# Editing a minibinder against a peptidase C1A domain

The target was a peptidase C1A papain C-terminal domain-containing protein.

Target sequence: MANGGLEATATYGAYRNAPDYCHFNAENAIGAMTGFVNVTSVAALNDALATVGPLSVSIDATRPSFYFYQGGYYDDVGCKSDPDSLDHSVLAVGVTTHNGQKYTLVKNSWSTHWGEDGYVKISQKDNLCGVATAATYPVLVK

Starting binder sequence: SLEELERELAEIKRNSPDDPRAIWAILAEYLRELAKEDPEGYREALAGFRRNYRAVFGEDFQN

A model of the two together, with the target as the first chain:
Amino acid sequence: MANGGLEATATYGAYRNAPDYCHFNAENAIGAMTGFVNVTSVAALNDALATVGPLSVSIDATRPSFYFYQGGYYDDVGCKSDPDSLDHSVLAVGVTTHNGQKYTLVKNSWSTHWGEDGYVKISQKDNLCGVATAATYPVLVK
Amino acid sequence: SLEELERELAEIKRNSPDDPRAIWAILAEYLRELAKEDPEGYREALAGFRRNYRAVFGEDFQN
């Protein structure tokens, strides 16, 4: 089963288009007001990743399986999605598909030695780990 | 039990993650219980635990 090429293509395409806008916005925002757009569903998260760029998300990172994660497709059904269970802020950077199931590509802040060079693929089934519960991206106001 | 250790970890994370050694001690207990219930899953989890423990503490985990 050869999933790597398809996943990399989908992830890279969306990510490459977004960073140019984020880079320009960061430089312009030094003296400007910054607002935020809330994203509150998996479908809206996927649309924003494709059209805007990376999003700030909060997740449930309390599962032992998350601490032990070395790579692959993370789908611990015990990972909670309610707002009170989210304990860790990270960056959603892409979406990939494996065997018909969508996964959010997330950059974790724990070290490049954790996961897949510091990244994890979290299943989107039932909004696992709450990736779409409190997602936001910045915009310049005015 | 595994479920009890999962709850304990979540409580420590919620209350204060000021001492990573407490978190890693619970994870070590979780691994010992996992070895009894799922030896194949244990080997995979142990590899991740050892890698991440070394990253946090600068030394290899010893039982």

Every structure here was computed, and every statement about binding comes from a prediction for the interface, not from a measurement.

## Near the target's Q70, T62 and R63

Trial 1 changed A to L at position 47, and predicted binding was much weaker than for the starting design, our first reference. In the binder's third helix, A47 had only grazed the target's Q70. With leucine there, the binder could not be placed reliably. Perhaps the larger side chain lacked room, though so faint a contact tells us little.

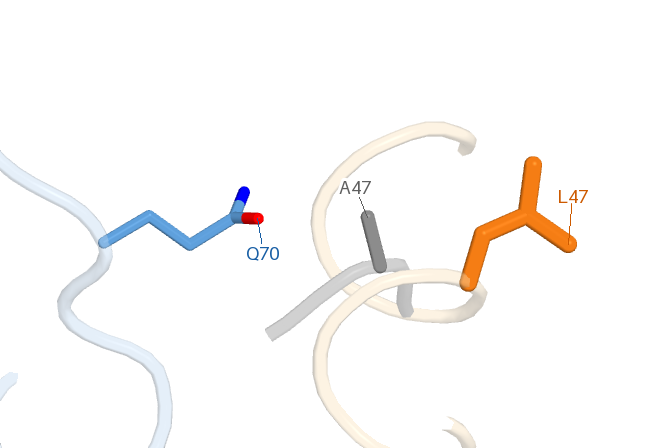
A to L at position 47 near the target's Q70, laid onto the earlier design's pose, with the old side chain gray, the new one orange and target residues blue. Dashes in these pictures mark polar contacts in a single prediction; the discussion ignores those that don't recur across predictions.

Trial 2, A to V at position 10, gave a better predicted binder. This site in the first helix rested against the target's T62 both before and after. Valine offers more nonpolar surface and may have fitted the threonine more snugly. Nearby, the binder's K13 gained a hydrogen bond to the backbone of the target's A61. We carried V10 forward in the new reference.

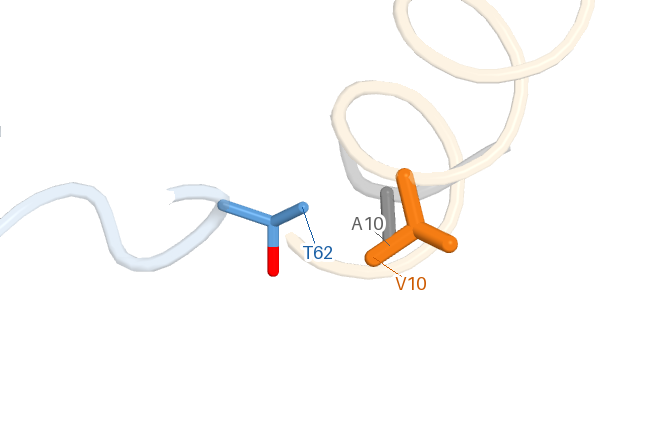
A to V at position 10, with the target's T62.

In trial 3, E to D at position 6 was predicted to weaken binding greatly. From the first helix, E6 had formed a salt bridge with the target's R63 and leaned on P64. The variant had no dependable pose. Notice that aspartate keeps the charge, but it is shorter and less suited to a helix, and either difference might have mattered.

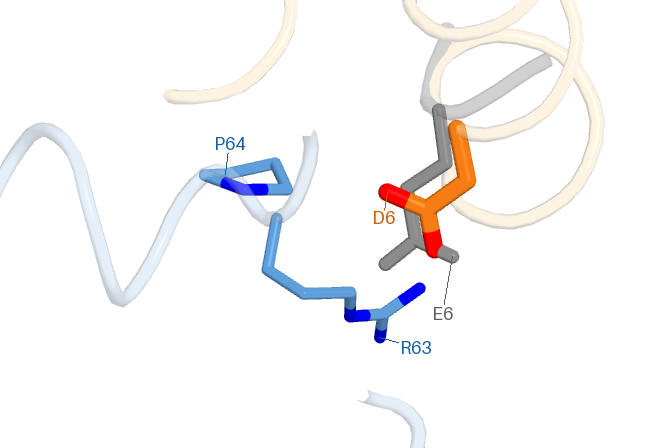
E to D at position 6, beside the target's R63 and P64.

## Around the target's F68

Trial 4 swapped L to W at position 31, and the variant was predicted to bind far more weakly. L31, in the second helix, had lain against the target's F68, whereas tryptophan left the binder's placement uncertain. Both side chains are hydrophobic, so I would suspect size and shape: a rigid double ring may not fit where leucine did.

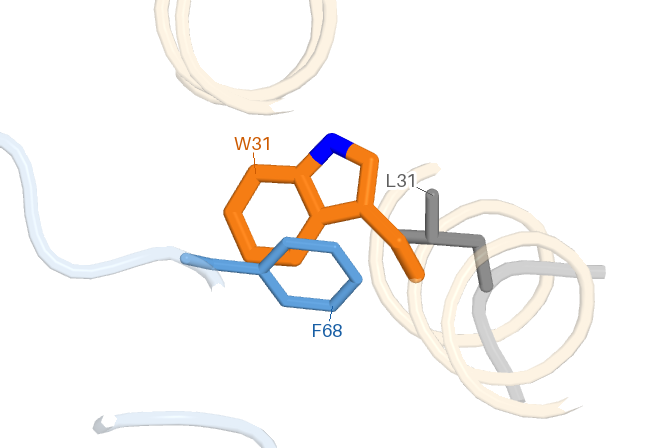
L to W at position 31, next to the target's F68.

Trial 5 made the edit L to E at position 27, which was predicted to destabilize the complex severely. Also in the second helix, L27 had nestled among the target's P64, Y67 and F68. No trustworthy arrangement emerged with glutamate. Burying a charge among those rings would mean stripping away its water with little in return, a plausible cost here.

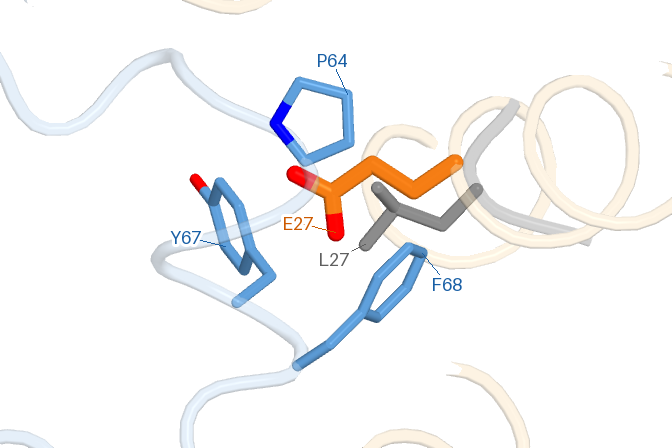
E replacing L at position 27, laid onto the earlier design's pose, with the target's P64, Y67 and F68.

Trial 6 combined E to Q at position 8 with G to R at position 48, and the result was a much poorer predicted binder. E8, in the first helix, had no lasting contact with the target, while G48, in the third, brushed the target's F68 and Q70. The variant's position was unresolved. Crowding by arginine is a reasonable guess, but we cannot separate the two edits.

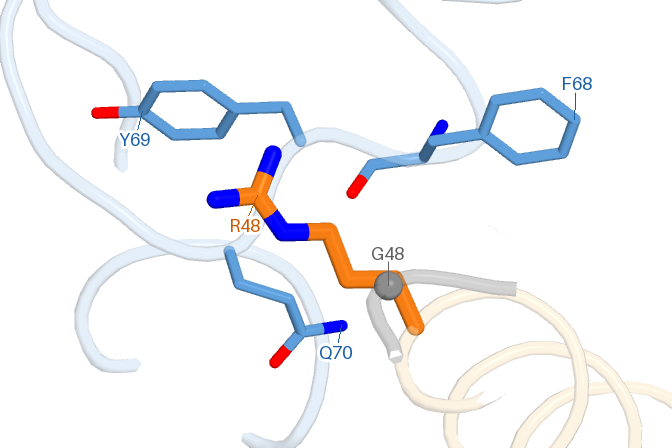
G to R at position 48, near the target's F68, Y69 and Q70.

Trial 7 paired L to K at position 27 with A to G at position 45. Predicted binding was far weaker. L27 had met the target's P64, Y67 and F68, and A45 had touched F68 from the third helix. No reliable complex was found. Lysine brings charge to a nonpolar patch, and glycine removes a methyl group and can loosen a helix, so either could have contributed.

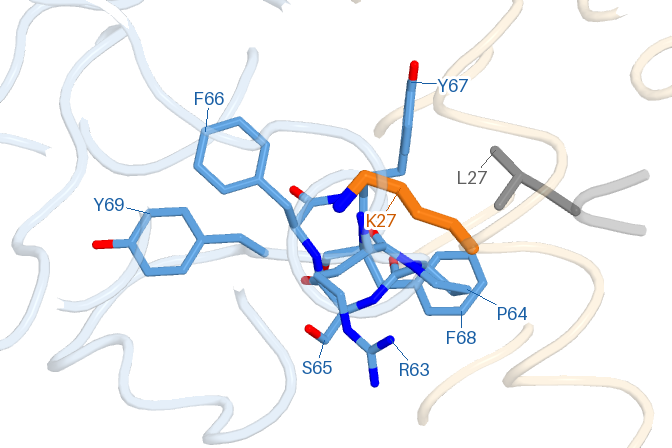
L to K at position 27, laid onto the earlier design's pose, alongside target residues R63 through Y69.

For trial 8, the edit was L to G at position 27, and it too was predicted to weaken binding sharply. Again the binder could not be positioned with confidence. Glycine adds no charge, so buried charge cannot be the whole story at this site. What all three replacements shared was the loss of leucine's nonpolar bulk against the target's P64, Y67 and F68, which seems the likeliest explanation.

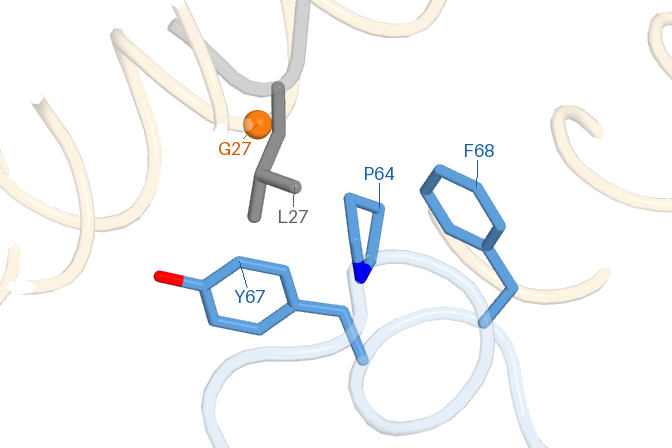
L to G at position 27, facing the target's P64, Y67 and F68.

Trial 9 brought together A to K at position 45 and G to R at position 48, a pair predicted to destabilize the complex badly. Two small binder residues beside the target's F68 became long and positively charged, and the pose became unreliable. Small residues may let the third helix approach closely, but neither position was tested alone, so that remained an inference.

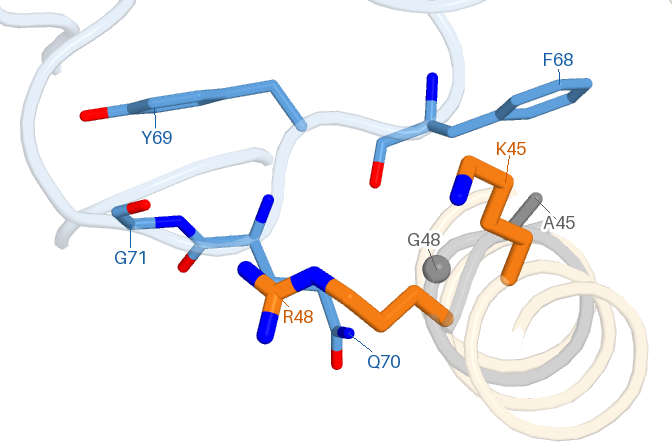
G to R at position 48 and A to K at position 45, laid onto the earlier design's pose, with the target's F68, Y69, Q70 and G71.

## The target's H113 loop and the P64 patch

With trial 10, R to F at position 51, predicted binding was weaker. Reaching out from the third helix, R51 had hydrogen-bonded to the backbone of the target's H113 and G115. Phenylalanine cannot donate such bonds from its side chain, and it settled against Q70 and H113 instead. Either the lost bonds or an awkwardly fitting ring could have been responsible.

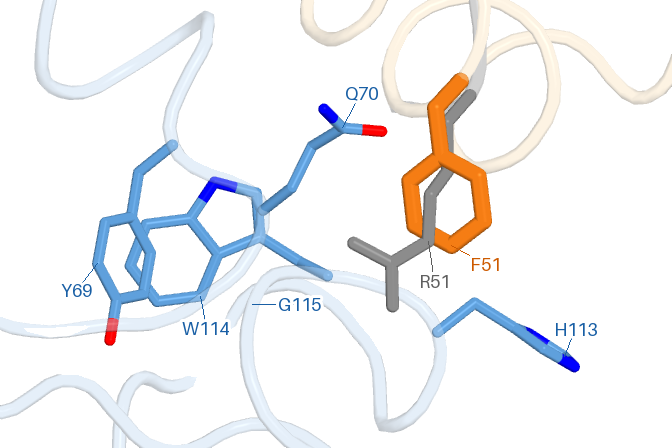
R to F at position 51, with the target's Q70, H113, W114 and G115.

Trial 11 changed Y to H at position 30, producing a far poorer predicted binder. Y30, in the second helix, had covered the target's P64 and F68. With histidine there was no convincing pose to inspect. Its ring is smaller and more polar, and probably made a less suitable partner for that hydrophobic surface.

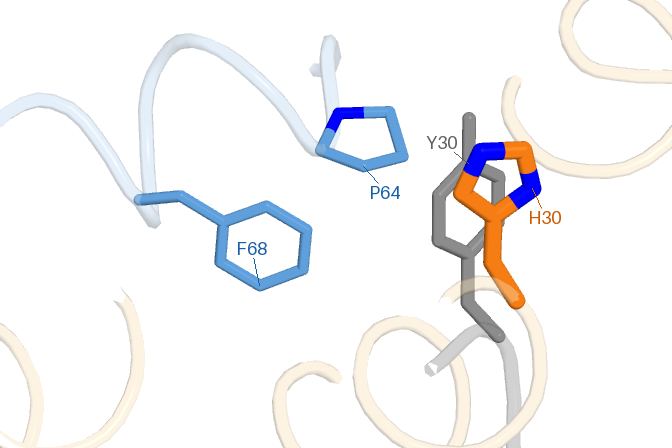
Y to H at position 30, laid onto the earlier design's pose, by the target's P64 and F68.

In trial 12, R to L at position 51 left predicted binding about the same, and the reference kept its arginine. Leucine gave up the hydrogen bonds to the target's H113 and G115 and only skimmed Q70. Think back to phenylalanine, which lost those same bonds. Since leucine managed without them, the earlier penalty more likely came from the ring itself.

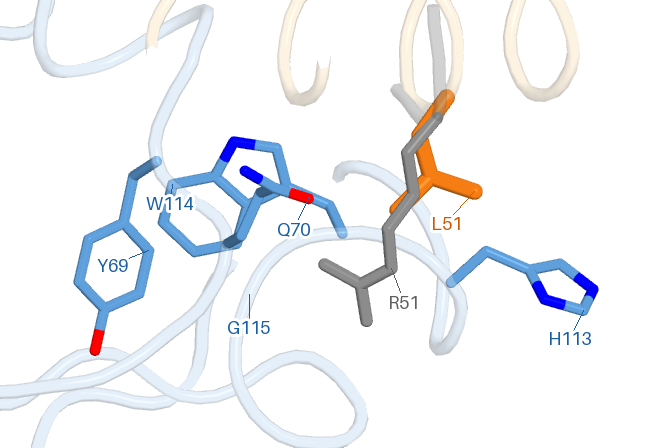
R to L at position 51, near the target's Q70, H113 and G115.

## The binder's first helix

Trial 13, K to E at position 13, was predicted to bind more weakly. K13 had formed a salt bridge with the target's D87, hydrogen-bonded to Y67 and the A61 backbone, and lain along T62 and Y67. Glutamate kept the contacts with T62 and Y67, including the hydrogen bond, but lost the bond to A61 and put a negative charge close to D87. Trading attraction for repulsion probably explained much of the drop.

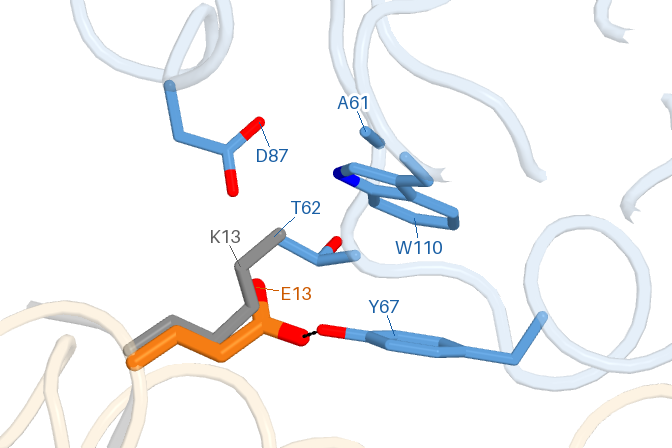
K to E at position 13, among the target's A61, T62, Y67 and D87.

Trial 14 changed L to I at position 9, and predicted binding was much stronger. Leucine had touched the target's P64 and Y67, while isoleucine touched T62 and P64. The binder's K13 also shifted its packing from Y67 to D87, keeping its hydrogen bond and salt bridge. Isoleucine branches nearer the backbone and may have seated this helix better, although the contacts do not fully explain so large a gain. I9 joined V10 in the reference.

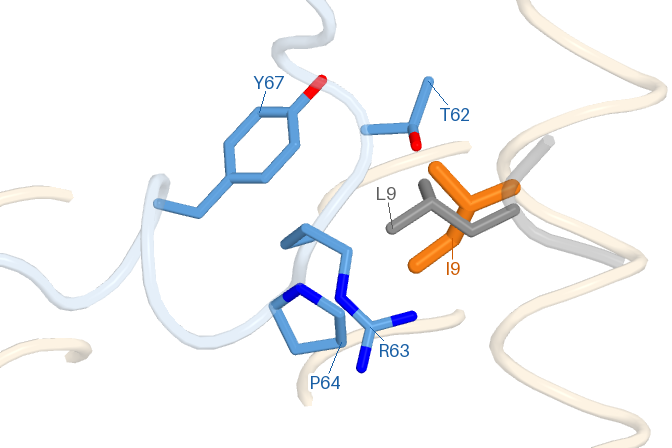
L to I at position 9, with the target's T62, R63, P64 and Y67.

Trial 15 tried K to G at position 13, an edit predicted to destabilize the complex. Glycine hardly reached the target's D87. Gone were the salt bridge, the hydrogen bonds to A61 and Y67, and the contact with T62, and the binder's I9 also lost touch with P64. With no repulsive charge introduced this time, the result suggested that lysine itself had been contributing.

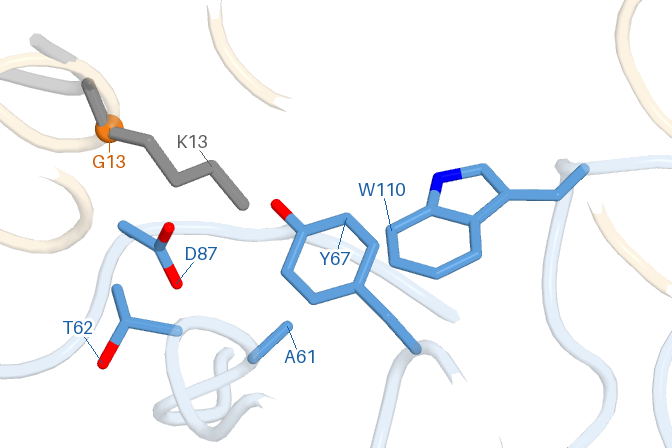
K to G at position 13, near the target's A61, T62, Y67 and D87.

The edit in trial 16 was E to A at position 6, and it gave a poorer predicted binder. Alanine still touched the target's P64 but could not form the salt bridge with R63, which suggested that the bridge was useful. Aspartate had fared worse still, although in an earlier reference. Losing the bridge therefore seems insufficient to explain that result, and aspartate's poor fit to a helix may have added to it.

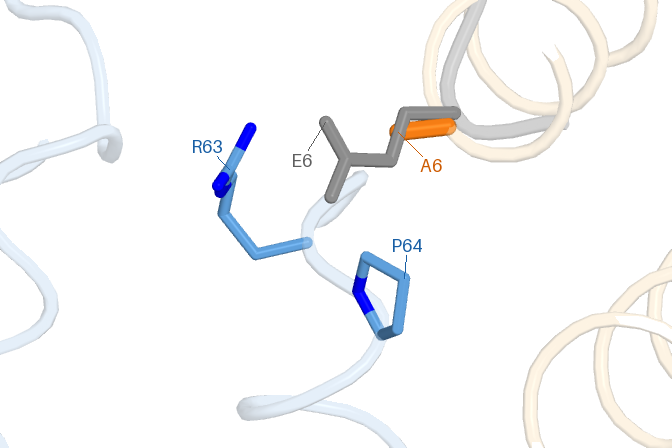
E to A at position 6, opposite the target's R63 and P64.

## The binder's loop and third helix

Trial 17 combined D to N at position 19 with R to K at position 51, and the variant was predicted to bind more tightly. Position 19, in a binder loop, made no persistent target contact either way. K51 kept arginine's hydrogen bonds to the backbone of the target's H113 and G115, while giving up a contact with Q70.

Elsewhere, the binder's N52 gained a hydrogen bond to the G115 backbone, and K13 lost its bond to A61. Lysine may have let the third helix settle closer, but removing the charge at position 19 could also have helped. Both edits went into the reference, and neither can take the credit alone.

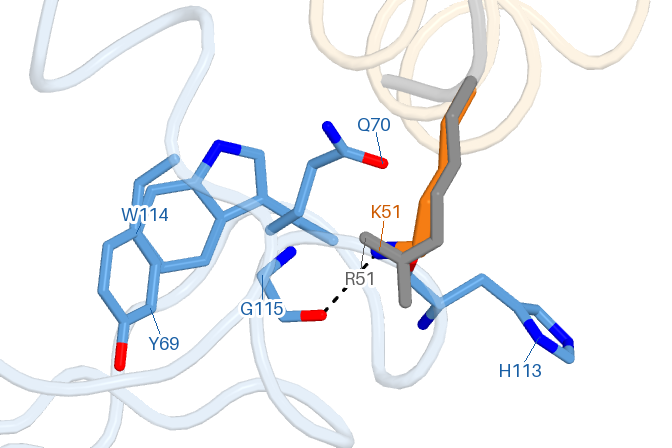
R to K at position 51, with the target's Q70, H113, W114 and G115.

Trial 18 changed K to Y at position 51, and predicted binding became much weaker. Tyrosine only grazed the target's Q70 and H113, and lysine's bonds to the backbone disappeared. The binder's N52 lost its bond to G115, while A55 lost both its backbone hydrogen bond to S111 and its contact with W114. As with phenylalanine, a ring seemed to fit poorly, here perhaps displacing this end of the helix.

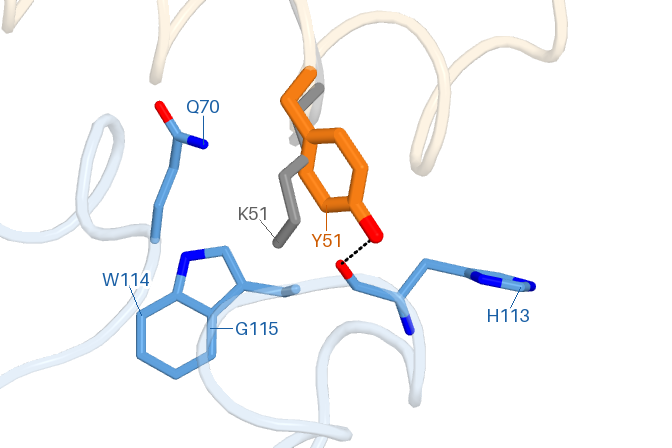
K to Y at position 51, beside the target's Q70, H113, W114 and G115.

## What the predictions favored

The best design overall came from trial 17. It carried L to I at position 9, A to V at position 10, D to N at position 19 and R to K at position 51. It was predicted to bind far more tightly than the starting design, with a confidently modelled interface.

Final binder sequence: SLEELEREIVEIKRNSPDNPRAIWAILAEYLRELAKEDPEGYREALAGFRKNYRAVFGEDFQN

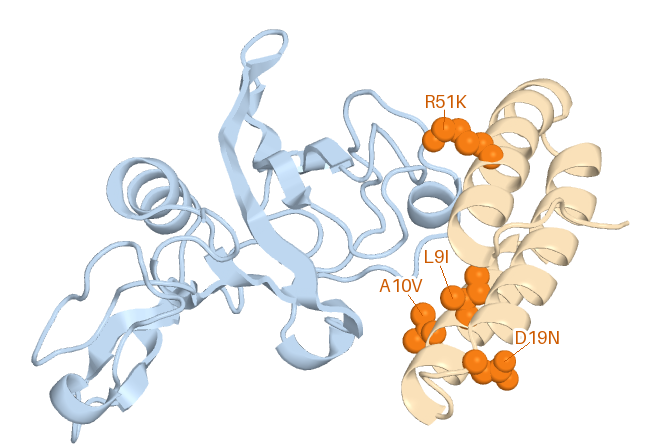
The whole final complex, with the target pale blue, the binder pale orange and side chains that differ from the start as orange spheres.

So what did this target want? Over its P64, Y67 and F68, the predictions favored well-fitted hydrophobic side chains: the binder's L27, Y30 and L31. The binder's I23, W24 and F49 completed that surface, though they were never varied. Against the target's T62, the branched side chains of I9 and V10 were preferred. Complementary charges flanked these contacts, with the binder's E6 facing R63 and its K13 facing D87.

Along the target's loop from S111 to G115, the favored design used K51, N52 and A55 to form backbone hydrogen bonds. Position 51 also accommodated arginine or leucine, but neither aromatic residue tried.

The predictions argued against charge or glycine at binder position 27, histidine at 30, tryptophan at 31, and shortening or reversing the charged side chains at 6 and shortening or reversing at 13, where only position 13 had its charge reversed in a trial. They also favored keeping A45, A47 and G48 small near the target's F68 and Q70, although the evidence for positions 45 and 48 came only from paired edits.